Mutating a nanobody against a RelE/ParE family toxin

A histidine, set in a helix just beyond a run of hydrophobic side chains, was the most distinctive residue of this site, which also took in neighbouring strands and loops. The target was a type II toxin-antitoxin system RelE/ParE family toxin from Alphaproteobacteria, possibly a single domain of it, and the binder was a nanobody. All structures and effects on binding described here were computed, and none was measured at the bench.

Target sequence: MAFIDFIARNPMSGDEIPGTGGLRKLRWGVDGKGKRGGARVIYYYYDSAAPIYLLTVYGKSEKADMTPDERKAMSALVTVLKQHIRKKRSKP

Starting nanobody: QVQLQESGGGLVQPGGSLRLSCAASGTIIRRSAMGWYRQAPGKERELVASILANDPPNYAESVEGRFTISRDNVKNTLYLQMNSLKPEDTAMYYCRDIHRGSWGQGTQVTVSS

The predicted pose of the binder on its target:
């Protein structure tokens, strides 16, 4: 929730995930429930004219780094998002 | 482990409607990029609709305006409402957790008179 506003103001703050066509991972501090484990947000930022796409939000212990197969699947989704953004901009 | 189970497919006449369901366990659909894909005989599996954690859905051109992706966070279930079905929509439909790469077993949709 609060990280959405943060990402909107600082879209380049997440670390780029290699091999995904521009996905970024942001580590976000724990909400009000505890002192451990933060959220991870995988998102896509194309440019300031497009919305920020939040792909996945997950806890620190829920998933390790993406495997090559998982990166391939996420990269394919990024390709679809890029094509969709470009199509929307070319429509009158 | 992520488990996805599709249902709701069937035989329907052109112009008809179906609602596909995908019950999920091992993932939280509200927090995950989810998609519906389809594969017609002799064709590659193609993305039909996707929904992201922040809820802007995206659709293939061929189904835009006819299909609606949605989710029920209480049931942890993904849906695809398919209206105005055409024979070219005939395919096996699959649910996918895109970040985790998991697929369901698929449900057949057949549109014919």
């Amino acid at each position: 929730m609060a990280f959405i506003d943060f990402i909107a103001r600082n879209p380049m703050s997440g670390d780029e995930i290699p091999g995904t066509g521009g996905l970024r991972k942001l580590r976000w501090g724990v909400d009000g429930k505890g002192k451990r484990g933060g959220a991870r947000v995988i998102y896509y930022y194309y440019d300031s004219a497009a919305p920020i796409y939040l792909l996945t939000v997950y806890g620190k212990s829920e998933k390790a780094d993406m495997t090559p197969d998982e990166r391939k699947a996420m990269s394919a989704l990024v390709t679809v998002l890029k094509q969709h953004i470009r199509k929307k901009r070319s429509k009158p | 482990q992520v488990q996805l189970q599709e249902s709701g497919g069937g035989l329907v006449q052109p112009g008809g409607s179906l609602r596909l369901s995908c019950a999920a366990s091992g993932t939280i659909i509200r927090r995950s990029a989810m998609g519906w894909y389809r594969q017609a005989p002799g064709k590659e599996r193609e993305l039909v609709a996707s929904i992201l954690a922040n809820d802007p859905p995206n659709y293939a051109e061929s189904v835009e305006g006819r299909f609606t992706i949605s989710r029920d966070n209480v049931k942890n279930t993904l849906y695809l409402q398919m209206n105005s079905l055409k024979p070219e929509d005939t395919a096996m439909y699959y649910c996918r957790d895109i970040h985790r790469g998991s697929w369901g077993q698929g449900t057949q949709v057949t549109v014919s008179s």

Residues are numbered sequentially along each chain, without an antibody numbering scheme. In the starting model, the binder's CDR1 and CDR2 formed backbone hydrogen bonds with target strand residues L54, L55 and V57. CDR2 also reached the histidine, target H84, while CDR3 lodged H99 among target I42, T56, Y58, K63, M66 and M74. Each candidate was made by mutating the running best and was compared with it.

1. N58L replaced a CDR2 asparagine that lay against target H84 and hydrogen-bonded to it. Predicted affinity improved over the starting design, and this candidate became the running best. The leucine gave up the hydrogen bond but contacted both H84 and target L81, and CDR2 gained backbone bonds to target L54 and L55. Covering the hydrophobic helix face was probably worth more than the polar contact.

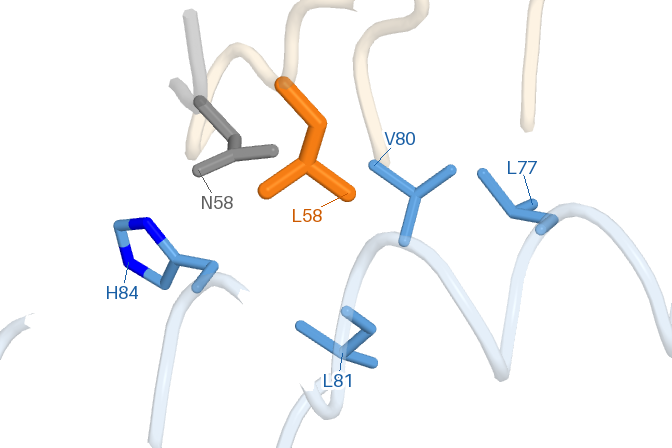
N58L beside target L77, V80, L81 and H84, with the old side chain in gray, the new one in orange and target residues in blue. Throughout, dashed lines are the polar contacts of just the one model drawn; only those that persist from model to model count as bonds in the text.

2. I98L altered a CDR3 isoleucine that rested on target A73 and M74. The mutation was a predicted loss for binding and was discarded. The leucine met target L77 instead, suggesting that moving the side chain's branch point had cost a useful fit against M74.

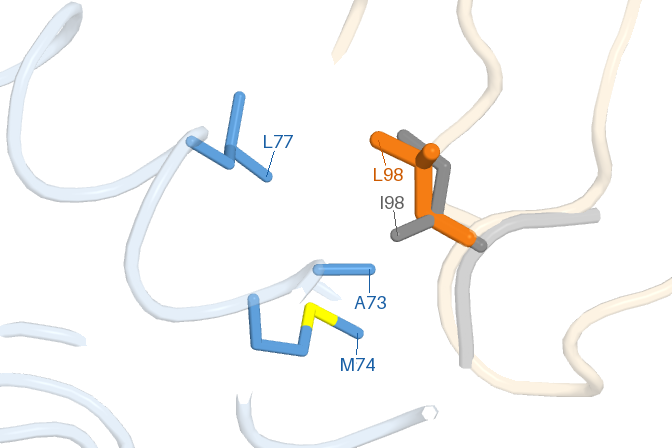
I98L with target A73, M74 and L77.

3. I98Y put an aromatic ring in place of the same isoleucine, the neighbour of target A73 and M74. With it installed, the nanobody was expected to be an equivalent binder, and I98 stayed. Tyrosine reached L77 but, unlike leucine, also kept M74, which may explain the difference. New framework contacts with target K72 and A73 accompanied lost backbone bonds to target L55 and V57.

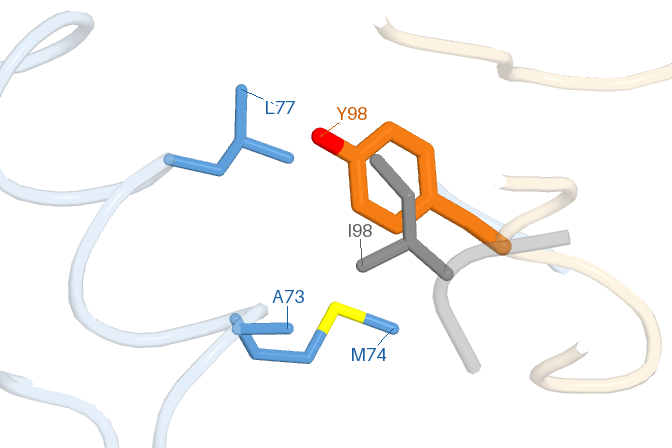
I98Y with target A73, M74 and L77.

4. A33I, R96I and R100P were made together. In CDR1, A33 had touched target L55 and shared a backbone bond with it; in CDR3, R96 had grazed target D69 and A73, and R100 had formed a salt bridge with target E62. Predicted affinity declined, and none was kept. The complex could not be modelled reliably, so the new contacts were unknown. Removing positive charge near acidic residues may have contributed, but no single mutation could be blamed.

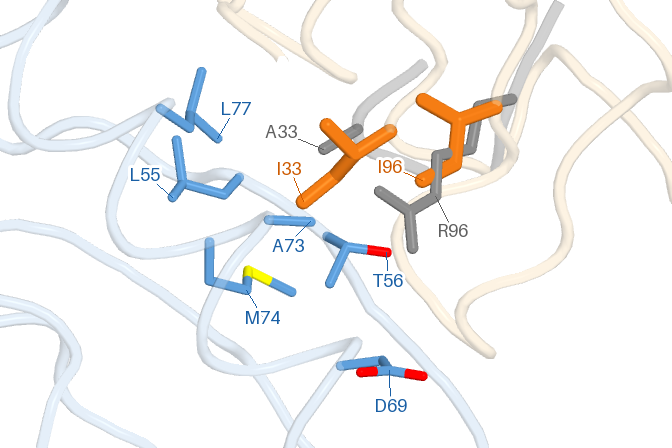
A33I and R96I with target L55, T56, D69, A73, M74 and L77.

5. S32D changed a CDR1 serine that only brushed target L55 and T56. It was computed to be binding-neutral and was not adopted. The aspartate hydrogen-bonded to target T56, and binder R31 paired with target E62, but lost backbone bonds to target L55 and V57 perhaps offset these gains.

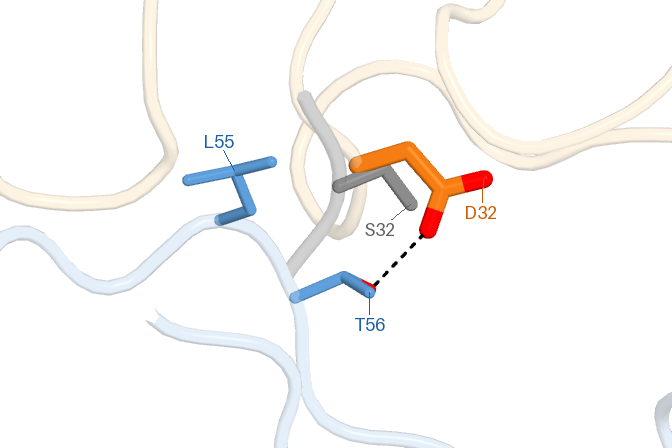
S32D with target L55 and T56.

6. G101V added a side chain to a CDR3 glycine in faint contact with target E70. The model made this an inferior binder, so the glycine remained. Valine lay against E70 and bonded to it through the backbone, yet binder R31 lost its bond to target V57, and binder L52 left target Y53 and L55. The added bulk may have shifted the nanobody off the strands.

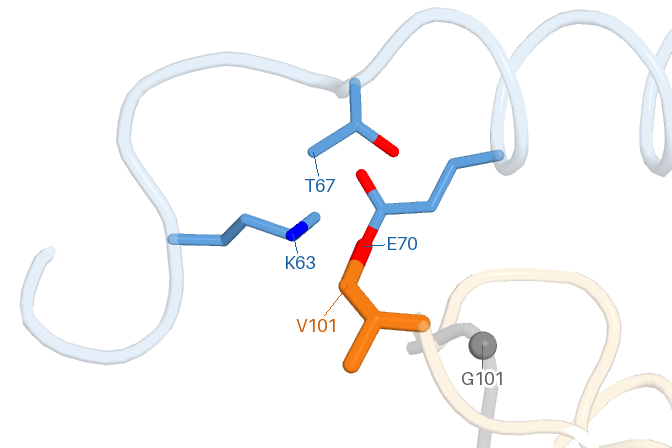
G101V with target K63, T67 and E70.

7. S50T enlarged a CDR2 serine at the fringe of target L77. Affinity was predicted to fall below that of the running best, and the mutation was dropped. Threonine made fuller contact with L77, but CDR2 lost backbone bonds to target L54 and L55, as though even an extra methyl group pushed the loop out of position.

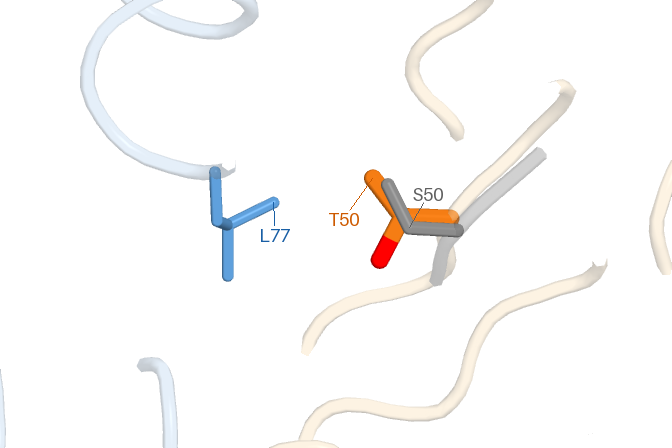
S50T with target L77.

8. R31Y replaced a CDR1 arginine that leaned on target V57 and shared a backbone bond with it. The prediction was neither a gain nor a loss for binding, and the arginine stayed. Tyrosine preserved both interactions, which suggested that this position did not depend on charge.

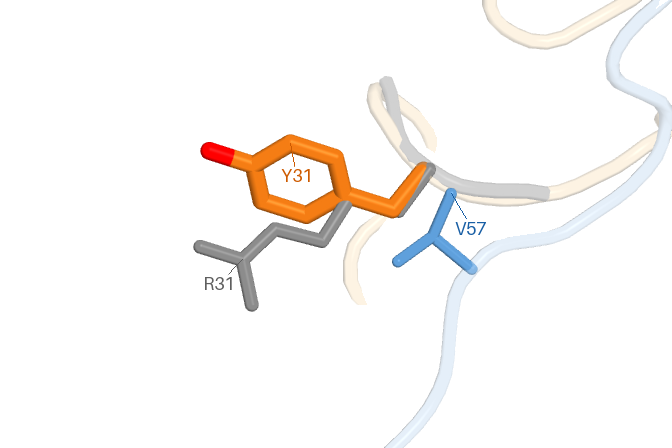
R31Y with target V57.

9. A33P substituted the alanine that touched target L55 and bonded to its backbone. The resulting binder was modelled as equivalent, and the running best stood. Proline, which has no amide hydrogen, lost that bond but settled against target T56 and M74. Added nonpolar contact plausibly made up the difference.

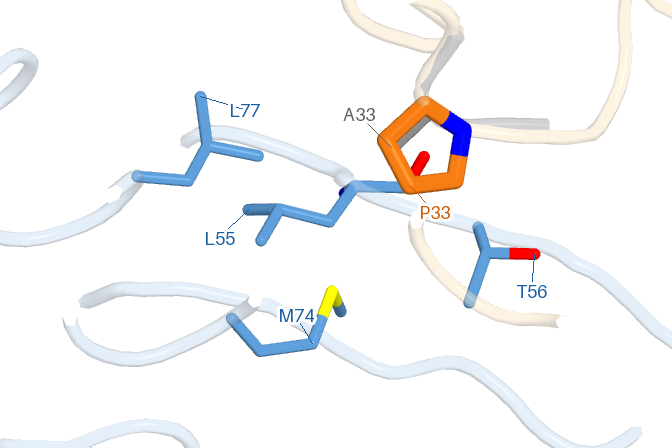
A33P with target L55, T56, M74 and L77.

10. L52P changed a CDR2 leucine that spanned target Y53, L55 and L77. Predicted affinity dropped far below that of the running best, and the candidate was rejected. No trustworthy binding arrangement emerged. Proline probably removed a hydrophobic link between strand and helix, and may also have distorted the adjoining backbone that paired with the target.

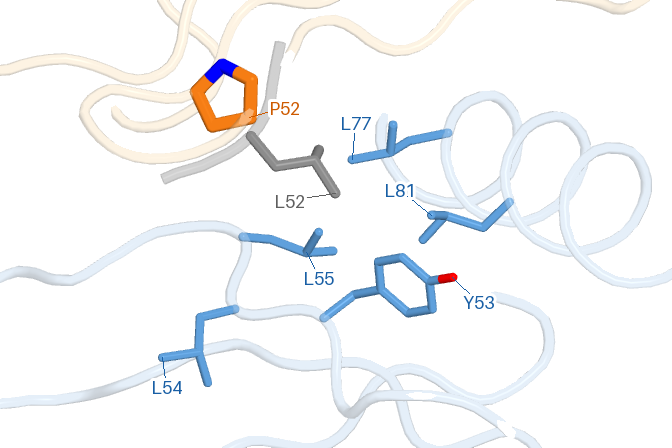
L52P with target Y53, L54, L55, L77 and L81.

11. N54V replaced a CDR2 asparagine whose side chain bonded to the backbone of target I52 and L54. It was a computed loss for binding and was set aside. Valine retained the main-chain pairing and nonpolar contact with L54 but could not supply the side-chain bonds. Their loss, or the poor fit of a branched residue in this loop, may have been responsible.

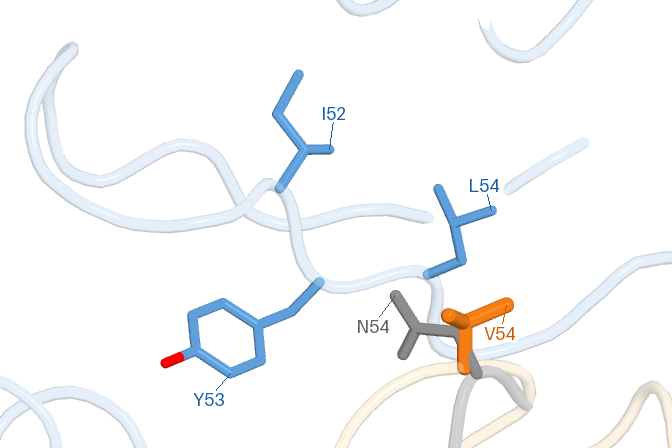
N54V with target I52, Y53 and L54.

12. P56T exchanged a CDR2 proline that sat against target Y53. With this mutation the nanobody was predicted to be a far superior binder, and it became the running best. Threonine touched both Y53 and target H84, while binder L52 gained target L81. Releasing the proline's constraint may have let the loop settle across strand and helix. The side-chain bonds of binder N54 disappeared, so they were evidently dispensable in this arrangement.

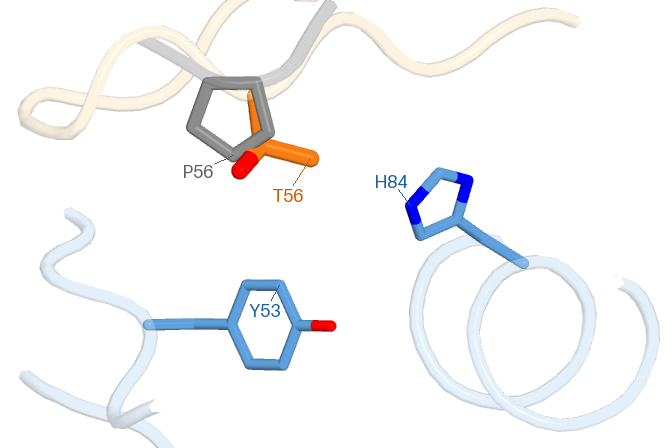
P56T with target Y53 and H84.

13. R100K changed the CDR3 arginine that formed a salt bridge with target E62. Predicted affinity did not depart from that of the running best, and the arginine was retained. Lysine made the same bridge, so either positive side chain appeared to suffice.

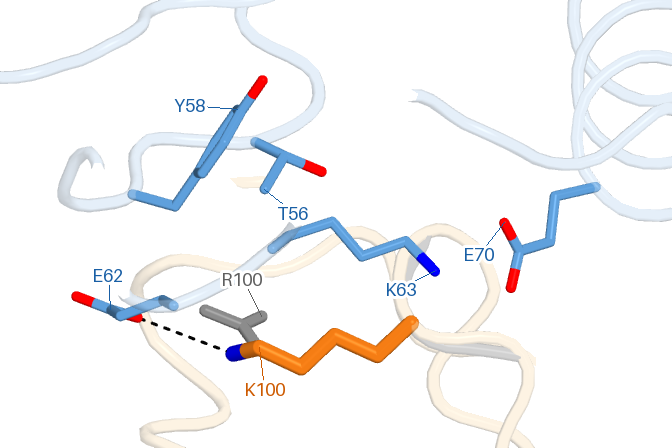
R100K with target T56, Y58, E62, K63 and E70.

14. R31T, A33L and P57E were introduced together. Binder R31 and A33 had made backbone bonds with target V57 and L55, respectively, and P57 in CDR2 had skimmed target H84. The set was a predicted gain for binding and became the running best. T31 kept the V57 bond and added another from its backbone to target T56. L33 lost the L55 bond but nestled among target L55, M74 and L77, while E57 remained marginal. Filling that hydrophobic patch was a plausible cause, although no mutation was isolated.

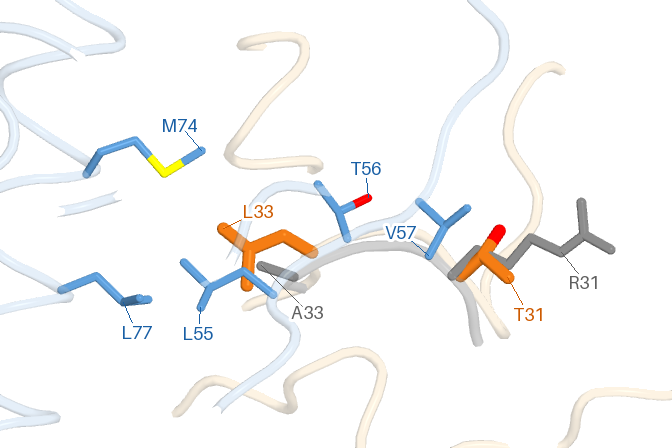
A33L and R31T with target L55, T56, V57, M74 and L77.

15. D55G removed a CDR2 side chain that had no lasting contact with the target. The candidate was expected to be an equivalent binder and was not carried forward. Glycine likewise stayed clear of the target, consistent with a minor role for this position, although binder A53 lost its nonpolar contact with target L54.

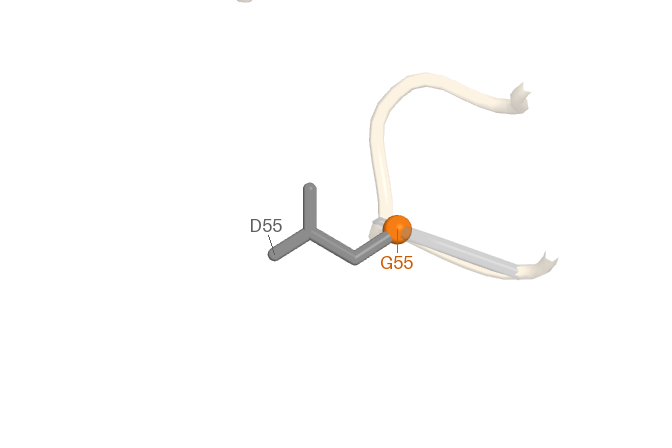
D55G, with no target residue near enough to be drawn.

16. S50W, A53H and L58Y placed rings in CDR2. Binder S50 had lightly touched target L77, A53 had bonded to the backbone of target L54 and L55, and L58 had covered target L77, L81 and H84. Predicted affinity declined sharply, and all were rejected. W50 reached target L77, V80 and L81, but H53 touched L54 without the backbone bonds, and Y58 met only V80. Binder N54 also lost target L54, and the salt bridge from binder E64 to target K87 broke. The combined bulk probably prised CDR2 from the strand.

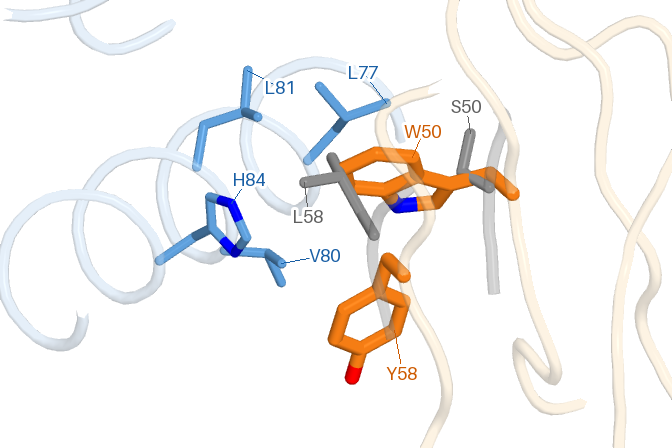
L58Y and S50W with target L77, V80, L81 and H84.

The best design overall was candidate 14, which carried R31T, A33L, P56T, P57E and N58L. It was predicted to bind far better than the starting nanobody, and its interface was modelled with confidence.

Final nanobody: QVQLQESGGGLVQPGGSLRLSCAASGTIIRTSLMGWYRQAPGKERELVASILANDTELYAESVEGRFTISRDNVKNTLYLQMNSLKPEDTAMYYCRDIHRGSWGQGTQVTVSS

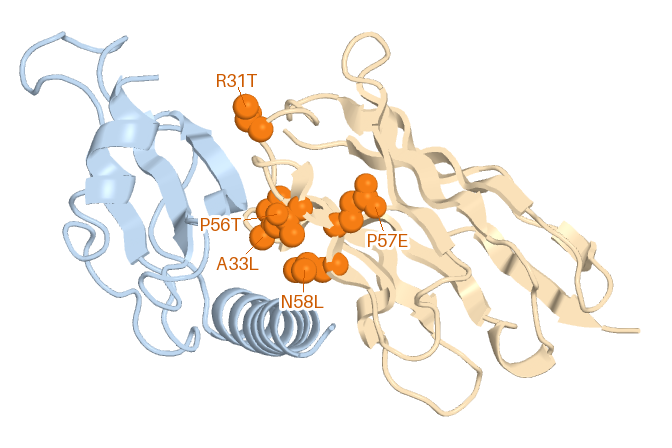
The final complex, with the target in pale blue, the binder in pale orange and the side chains that differ from the start as orange spheres.

The predictions favored a binder that paired its backbone with the target's strands while covering the adjacent hydrophobic helix face. Binder positions 31, 53 and 54 supplied the pairing with target V57, L55 and L54, with varied side chains tolerated at 31 and alanine and asparagine retained at 53 and 54. Leucines at binder 52 and 58, and less certainly 33, suited the surface formed by target Y53, L55, M74, L77, L81 and H84, and threonine at binder 56 was strongly favored over proline. In CDR3, the favored pattern was isoleucine or tyrosine at 98 and a positive side chain at 100 facing target E62. Binder H99 made extensive contacts but was never varied, and binder R96 and E64 added salt bridges to target D69 and K87.

The predictions argued against proline at binder 52, valine at 54, leucine at 98, added bulk at 50 or 101, and several large rings together in CDR2. New contacts tended to bring no predicted benefit when CDR2 lost its hold on the strand.